Client: The site on ribosome hibernation protein YhbH from Cytophagales is largely loop, rich in lysine, with an arginine and a few hydrophobic side chains mixed in. How does a minibinder grip something so polar?

The target sequence is: MKMIIETPNIKARKSLLDFVHEKVGKLEHLSDRIIEARVYLKVDKSDVTKNKVCEVKIVIPGDDLFASTQSNSFEDAVQQTVAALKHRIERWKNSNNKKLHETITPPQL

The starting binder is: SDNDSPAEAIRITRQLVPILKRFLPILDRRLDAEEGDLDLYAMLEVLVEQMEQALAAGDIAKMRELVRTFREIAAAYPEARDYVRRYMN

The two are predicted to dock like this:
Amino acid sequence: MKMIIETPNIKARKSLLDFVHEKVGKLEHLSDRIIEARVYLKVDKSDVTKNKVCEVKIVIPGDDLFASTQSNSFEDAVQQTVAALKHRIERWKNSNNKKLHETITPPQL
Amino acid sequence: SDNDSPAEAIRITRQLVPILKRFLPILDRRLDAEEGDLDLYAMLEVLVEQMEQALAAGDIAKMRELVRTFREIAAAYPEARDYVRRYMN
Repeated sequence: MKMIIETPNIKARKSLLDFVHEKVGKLEHLSDRIIEARVYLKVDKSDVTKNKVCEVKIVIPGDDLFASTQSNSFEDAVQQTVAALKHRIERWKNSNNKKLHETITPPQL
Repeated sequence: SDNDSPAEAIRITRQLVPILKRFLPILDRRLDAEEGDLDLYAMLEVLVEQMEQALAAGDIAKMRELVRTFREIAAAYPEARDYVRRYMN
């Protein structure tokens, strides 16, 4: 899995980038078909306190999975986004398993 | 304090903006040195921007809201509270 981390308009410390690599990187273990994770860490200027945003796009064959969380801290936003993507990856895996199973089953009555 | 008059909201906002604008580069240098609090910097940067906009617009209701928000930040972040206390008359 390729990981790209973008931090527009913030100075992300190494500890935050290491945290992102650790938490988002674990998503790779859910499927070997995940191609890329693109992570955006940014500040929402419309909110003074709850303004840390994590957005993650997971590239899979034929589609993308996406989650976004806004929080009081970047680490919390990262953890919530990863949790949401974990559920979406599992749903995508189950949907693919159903399609493969249904396609293999002969069109019998 | 939470019930600041219009004149008091203007006065406090006018005092806070230059103090916080001097504090932001200090926090920024700490971030460059891998020591700063990024979450605090993000809050104060946006707070100052909104205070400047409220002053320019004469938006007293917004100034009162932003002063209240600063007091909440200062209660949670002693670093910001202590800096502002040093320079607030």

Consultant: It has to replace the water around charges and exposed backbone with partners of its own, while covering the available nonpolar surface. All structures and binding effects here come from computation rather than measurement. At the start, the binder's first helix and the following loop meet target Lys11, Arg13 and Lys14. Its second helix runs from target Phe74 to Lys45, and its third touches target Val48 and Thr49. This design is the reference until a mutant improves on it.

Client: True or false: mutating binder leucine 31 to methionine and leucine 38 to phenylalanine would cost some binding.

Consultant: True, predicted binding falls sharply. In the reference, binder Leu31 rests on target Arg13, and binder Leu38 lies against target Ile10, Lys11 and Phe74. The mutant has no reliable placement, so crowding by the larger ring is only a guess.

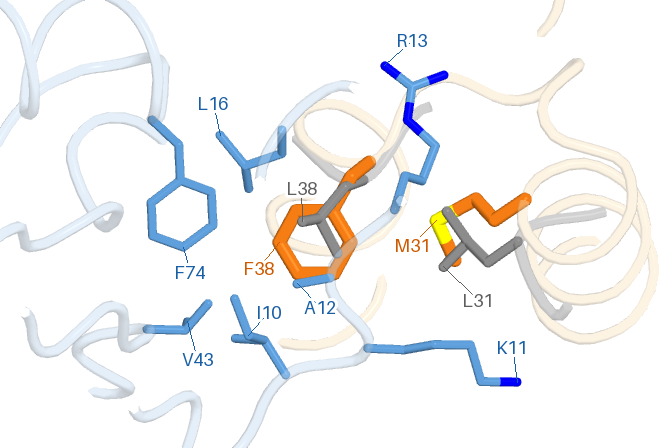
Leucine 38 to phenylalanine and leucine 31 to methionine, with old side chains gray, new ones orange, and target residues including Ile10, Arg13 and Phe74 blue. Throughout, dashed lines are the polar contacts of just the one model drawn; a bond that most other predictions lack is treated as absent in the text.

Client: Does the mutant with methionine 43 to isoleucine and isoleucine 73 to leucine bind less or more avidly than the reference?

Consultant: Less avidly, by prediction. Both original binder residues touch target Thr49. Binder Ile43 keeps that contact and adds target Val48, but binder Leu73 has no lasting partner. That loss may outweigh the gain, though the mutations cannot be separated.

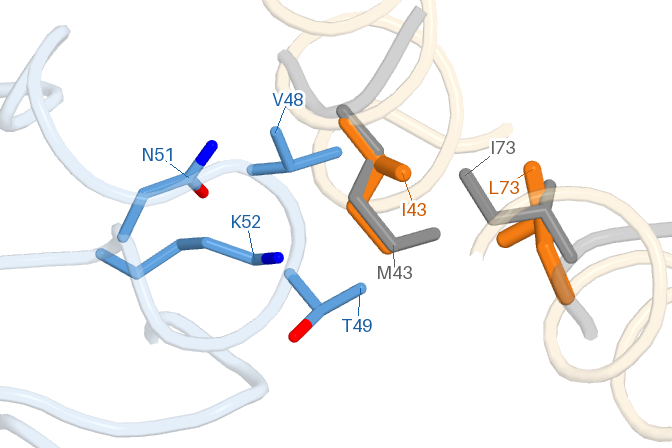
Methionine 43 to isoleucine and isoleucine 73 to leucine, beside target Val48 and Thr49.

Client: After aspartate 39 to alanine and leucine 47 to methionine, does binding go down?

Consultant: Yes, modelled binding drops steeply, and no dependable complex emerges. Binder Asp39 sits against target Lys52 and Ser73 and hydrogen bonds to the backbone of target Phe74, while binder Leu47 covers target Val48. An alanine side chain cannot make that bond, which may contribute.

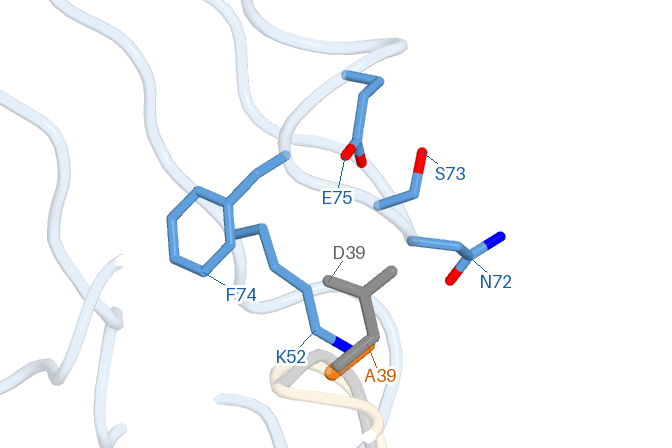
Aspartate 39 to alanine, laid onto the reference pose near target Lys52, Ser73 and Phe74.

Client: Hypothetically, would aspartate 39 to tyrosine with glutamate 49 to glutamine make binding worse or better?

Consultant: Far worse, in the prediction. Tyrosine puts a large ring where the short binder Asp39 fits, and neutral glutamine cannot keep the salt bridge from binder Glu49 to target Lys45. Either could matter, but the mutant's position is too uncertain to say.

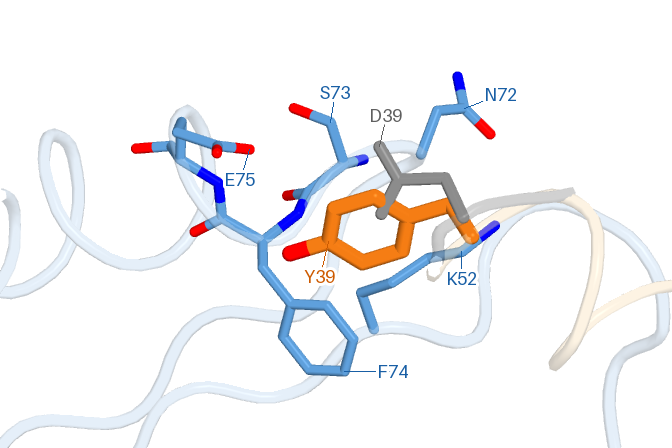
Aspartate 39 to tyrosine, laid onto the reference pose near target Lys52, Phe74 and Glu75.

Client: True or false: glutamate 34 to phenylalanine with glutamine 50 to phenylalanine would cost binding.

Consultant: True, a large loss is predicted, with no trustworthy bound arrangement. Binder Glu34, in the loop, hydrogen bonds to the backbone of target Lys14, and binder Gln50, in the second helix, to that of target Lys45. Phenylalanine has no polar side-chain group for either job.

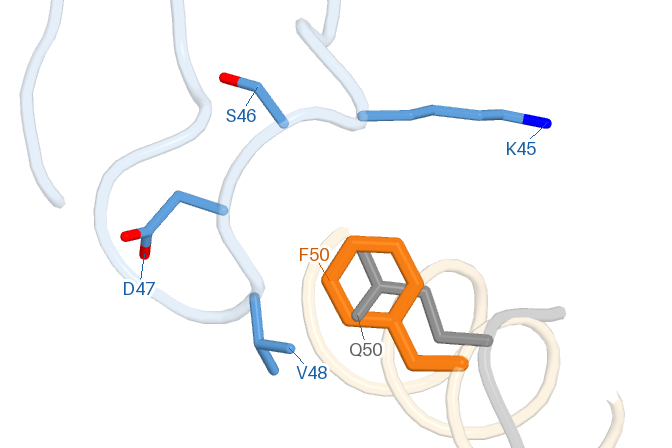
Glutamine 50 to phenylalanine, beside target Lys45, Ser46, Asp47 and Val48.

Client: With leucine 47 to valine and glutamine 50 to valine, is binding less or more avid?

Consultant: Much less avid, as modelled. The mutant finds no convincing placement. Valine is shorter and less comfortable in a helix, so it may fail to reach target Val48 from position 47, and it cannot replace binder Gln50's bond to the target Lys45 backbone.

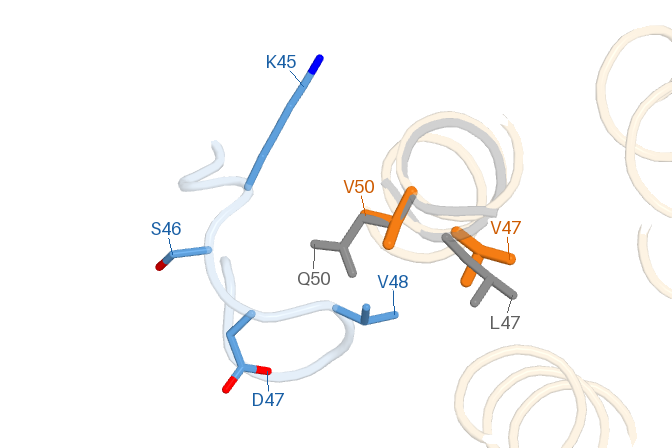
Glutamine 50 to valine and leucine 47 to valine, near target Lys45 and Val48.

Client: Does binding fall after aspartate 28 to tryptophan and leucine 38 to isoleucine?

Consultant: No, predicted binding stays about level, and the reference stands. Binder Trp28, in the first helix, still leans on target Lys11 but lacks aspartate's salt bridge. Binder Ile38 keeps target Phe74 while letting go of Ile10 and Lys11. Those contacts appear dispensable, unless the tryptophan compensates.

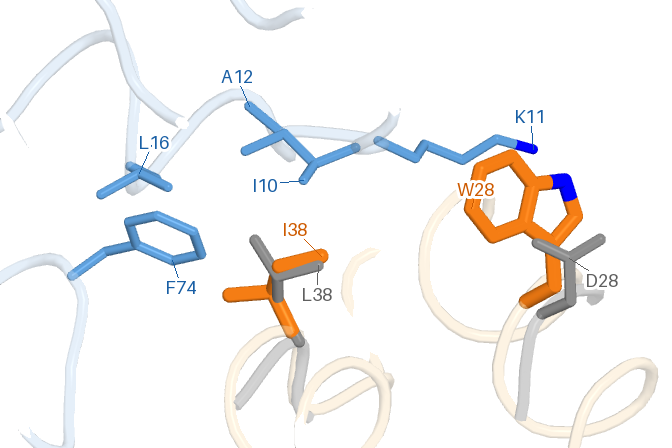
Leucine 38 to isoleucine and aspartate 28 to tryptophan, with target Ile10, Lys11 and Phe74.

Client: Would leucine 31 to glutamate with glutamate 34 to tryptophan make binding worse or better?

Consultant: Neither, by prediction, so these are not kept. Binder Glu31 makes no stable contact, and binder Trp34 lies on target Ser15 instead of Arg13 and Lys14. Binder Asp32 loses its salt bridge to target Lys11, and a backbone hydrogen bond to target Arg13 passes from binder Gly36 to Asp28. This edge seems able to rearrange.

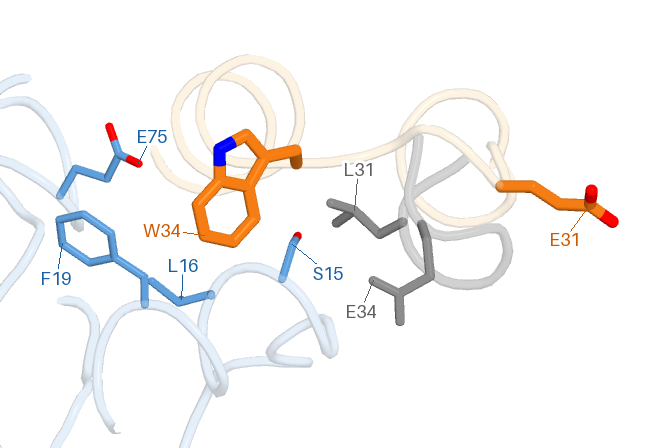
Glutamate 34 to tryptophan and leucine 31 to glutamate, with the old binder laid onto the new pose near target Ser15, Leu16 and Glu75.

Client: True or false: alanine 42 to tyrosine with methionine 43 to threonine would cost binding.

Consultant: False; predicted binding rises greatly, and this mutant becomes the reference. Binder Ala42, in the second helix, touches target Val43 and makes a backbone hydrogen bond to target Asn51. Tyr42 gives up that bond but spans target Ile10 and Val43 and hydrogen bonds to the target Lys11 backbone. Binder Thr43 keeps target Thr49, adds Val48 and hydrogen bonds to target Lys52. Each new side chain pairs nonpolar surface with a hydroxyl, which plausibly suits this mixed site, though neither earns the credit alone.

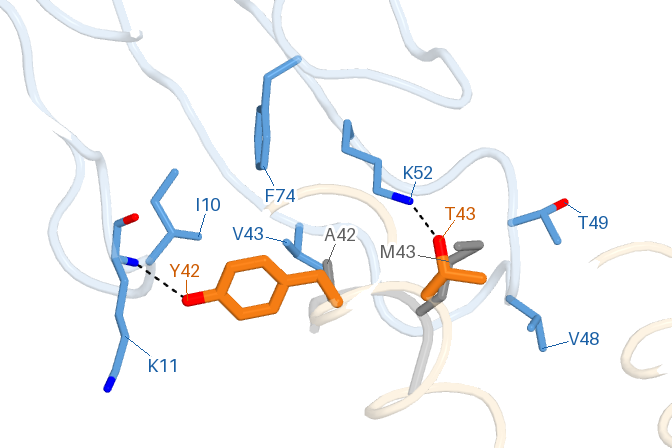
Alanine 42 to tyrosine and methionine 43 to threonine, among target Ile10, Lys11, Val43, Thr49 and Lys52.

Client: Does adding aspartate 39 to histidine and glutamine 50 to isoleucine make it bind less or more avidly?

Consultant: Far less avidly, in the prediction, and the complex is too uncertain to read. Both original binder side chains hydrogen bond to target backbone, Asp39 at Phe74 and Gln50 at Lys45. Replacing them may loosen both ends of the helix's contact.

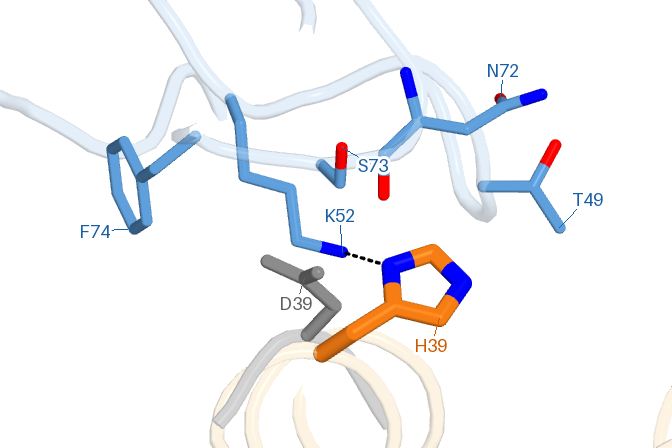
Aspartate 39 to histidine, near target Lys52, Ser73 and Phe74.

Client: After glycine 36 to glutamate and aspartate 39 to glutamine, does binding go down?

Consultant: Yes, computed binding falls a long way. Binder Glu36 loses glycine's backbone hydrogen bond to target Arg13. Binder Gln39 retains the backbone bond to target Lys52 but misses the one to target Phe74. Glutamine is polar, yet its extra carbon may put its amide out of position.

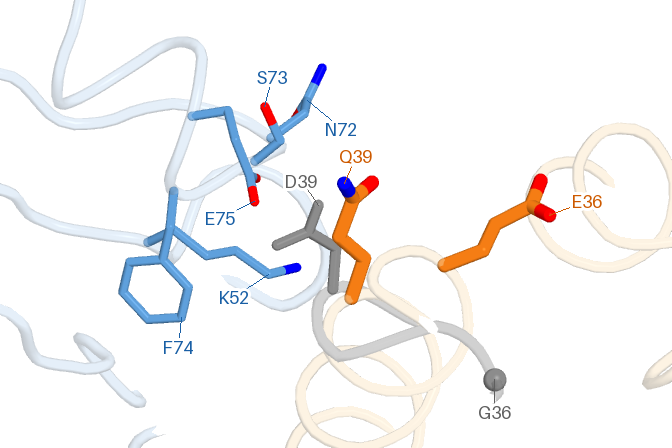
Aspartate 39 to glutamine and glycine 36 to glutamate, with target Lys52, Ser73, Phe74 and Glu75.

Client: Hypothetically, is binding worse or better with glutamate 35 to asparagine and tyrosine 42 to serine?

Consultant: Much worse, as predicted. Binder Asn35 loses the backbone hydrogen bond that Glu35 makes to target Arg13 in this reference. Binder Ser42 only grazes the target, without tyrosine's hold on Ile10 or its bond to the Lys11 backbone. A hydroxyl probably needs the ring to carry it that far.

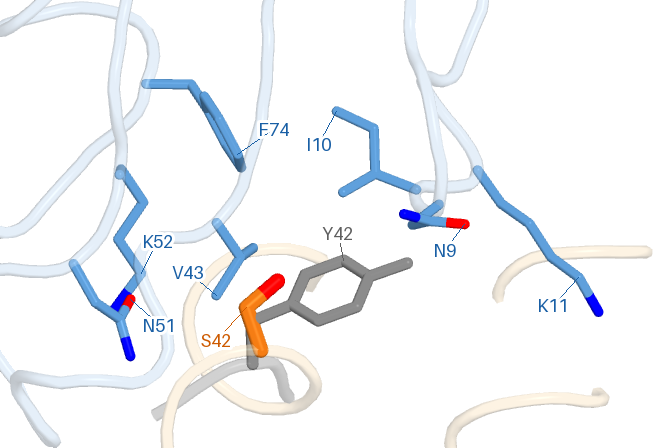
Tyrosine 42 to serine, among target Ile10, Lys11, Val43 and Phe74.

Client: True or false: aspartate 39 to tyrosine with leucine 47 to phenylalanine would cost binding.

Consultant: True, the expected loss is large, and no credible docking remains. Rings replace both binder Asp39, at the target Phe74 backbone, and binder Leu47, at target Val48. Tyrosine 39 now fares badly with two different companion mutations, which casts suspicion on it.

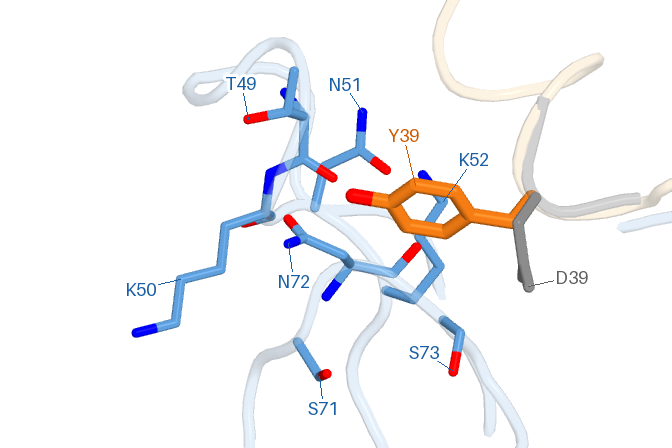
Aspartate 39 to tyrosine, laid onto the reference pose near target Thr49, Lys52 and Ser73.

Client: Does the mutant with aspartate 39 to isoleucine and glutamate 49 to serine bind less or more avidly?

Consultant: Far less avidly, as computed. Binder Ile39 touches target Ser73 but makes neither of aspartate's hydrogen bonds, and binder Ser49 loses the salt bridge to target Lys45. Binder Leu38 also leaves target Phe74, suggesting that the helix shifts without these polar attachments.

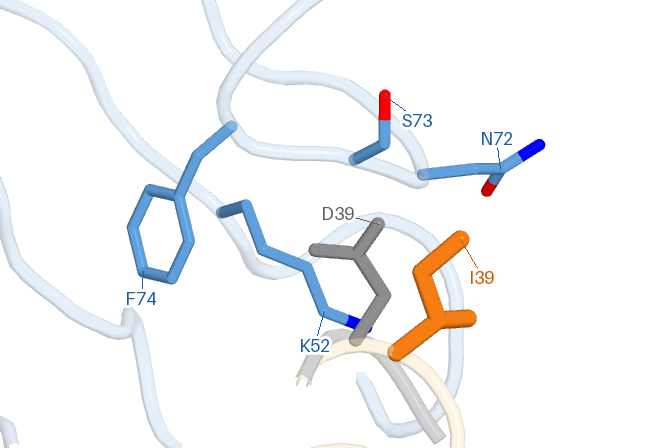
Aspartate 39 to isoleucine, beside target Lys52, Asn72, Ser73 and Phe74.

Client: Does binding drop after aspartate 39 to valine and tyrosine 42 to tryptophan?

Consultant: Yes, predicted binding drops heavily, leaving no reliable structure to inspect. Valine's side chain cannot bond to the target Phe74 backbone, and the bulkier tryptophan lacks the hydroxyl that reaches target Lys11. Both are plausible causes.

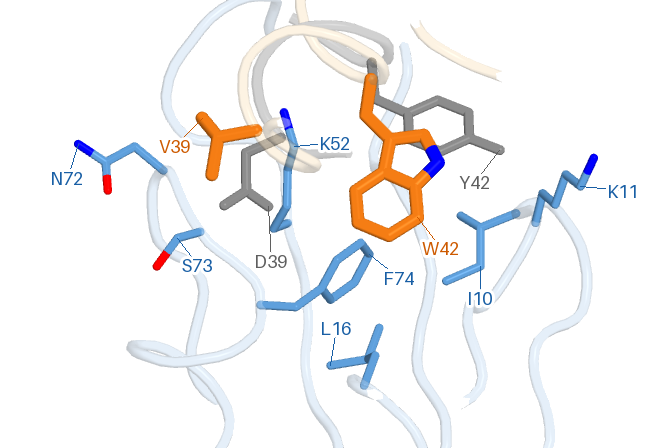
Tyrosine 42 to tryptophan and aspartate 39 to valine, with target Ile10, Lys11, Lys52 and Phe74.

Client: Would leucine 38 to glutamate with aspartate 39 to asparagine make binding worse or better?

Consultant: Better, by prediction, and this mutant becomes the reference. Binder Leu38 by now touches only target Phe74. Glu38 lies against target Ala12, Arg13, Leu16 and Phe74, forming both a salt bridge to Arg13 and a hydrogen bond to its backbone. Binder Asn39 keeps aspartate's two hydrogen bonds and adds one to target Glu75. The negative charge effectively moves one position along, where pairing with arginine may outweigh its nearness to target Glu75, while asparagine preserves aspartate's reach.

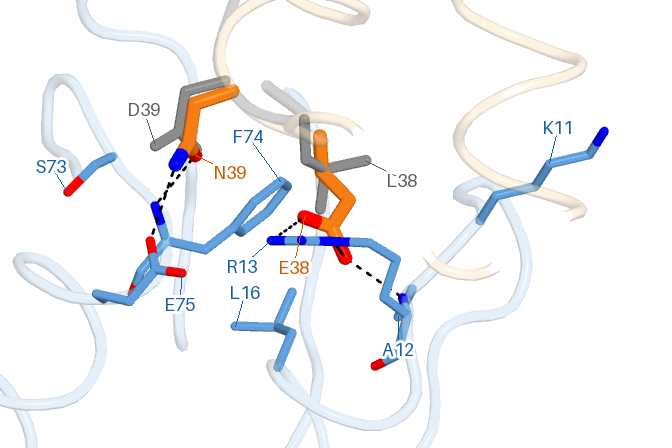
Aspartate 39 to asparagine and leucine 38 to glutamate, among target Arg13, Leu16, Phe74 and Glu75.

Client: True or false: valine 46 to leucine with isoleucine 73 to asparagine would cost binding.

Consultant: True, much of the predicted binding is lost. Binder Leu46 keeps target Lys45 and Val48 and adds Asn51, but binder Asn73 merely brushes target Thr49. Binder Thr43 and Thr69 leave target Val48, and binder Gln50 loses its bond to target Lys45. Extra bulk at 46 or polarity at 73 may unseat this target loop.

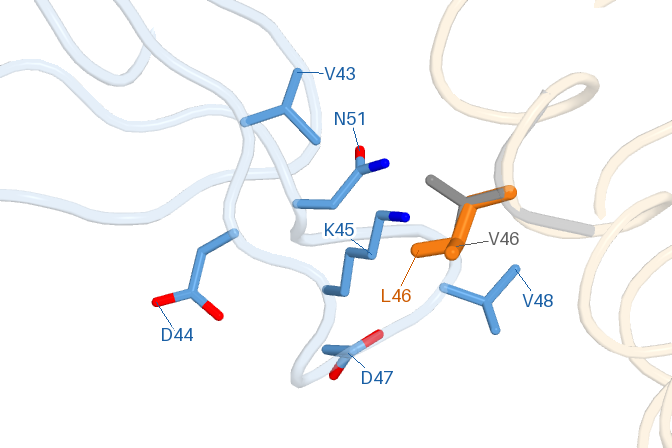
Valine 46 to leucine, near target Lys45, Val48 and Asn51.

Client: With glutamate 35 to aspartate and glutamate 38 to arginine, is binding less or more avid?

Consultant: Much less avid, as modelled. Binder Arg38 loses all of glutamate's contacts and sits by the likewise positive target Lys11. Binder Asp35 engages target Arg13 and Lys14, but binder Glu34 loses those same contacts. The charge reversal seems the likelier cause.

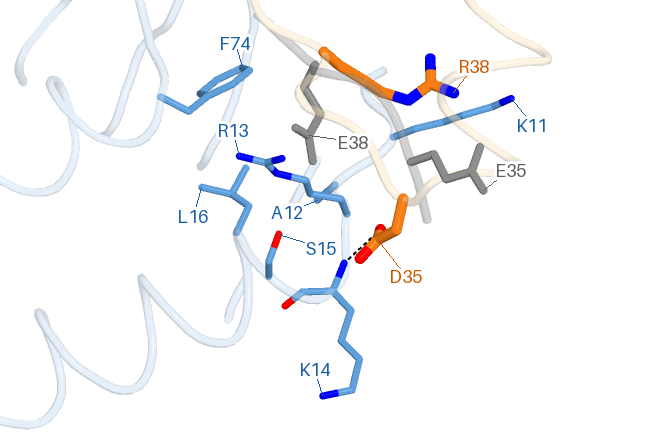
Glutamate 38 to arginine and glutamate 35 to aspartate, beside target Lys11, Arg13 and Lys14.

Client: After glycine 36 to valine and asparagine 39 to aspartate, does binding go down?

Consultant: Yes, predicted binding goes down. Binder Val36 only skims target Arg13, losing glycine's backbone hydrogen bond. Binder Asp39 keeps the bonds to target Lys52 and Phe74 but, lacking an amide donor, loses the one to target Glu75. Either loss could account for it.

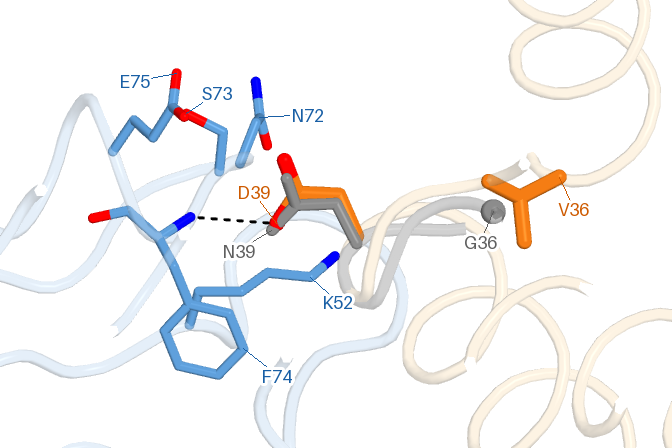
Asparagine 39 to aspartate and glycine 36 to valine, with target Lys52, Phe74 and Glu75.

Client: Which design comes out best overall?

Consultant: The one carrying leucine 38 to glutamate, aspartate 39 to asparagine, alanine 42 to tyrosine and methionine 43 to threonine. It is predicted to bind far better than the start, with a confidently modelled interface.

Its sequence is: SDNDSPAEAIRITRQLVPILKRFLPILDRRLDAEEGDENLYYTLEVLVEQMEQALAAGDIAKMRELVRTFREIAAAYPEARDYVRRYMN

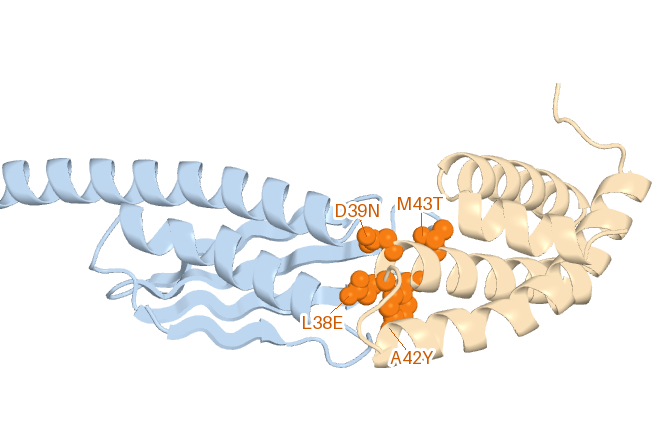
The whole final complex, with the target pale blue, the binder pale orange and the side chains that differ from the start as orange spheres.

Client: What does this target want from a binder?

Consultant: The predictions favor a second helix that hydrogen bonds to exposed target backbone. That means glutamate at binder position 38 for target Arg13, and a short polar residue at 39 for the target Phe74 backbone, with asparagine also serving target Glu75. Tyrosine at binder 42 covers target Ile10 and Val43 and reaches the Lys11 backbone, while threonine at binder 43 bonds to target Lys52.

They also favor keeping binder Val46, Leu47, Thr69 and Ile73 around target Val48 and Thr49, binder Glu49 and Gln50 at target Lys45, and glycine at binder 36. Binder positions 28, 31 and 34 look more forgiving, though not in every combination. The predictions disfavor nonpolar, aromatic or longer side chains at 39, a positive charge at 38, serine or tryptophan at 42, and nonpolar residues at 50. Because the mutations come in pairs, each single-position preference remains an inference.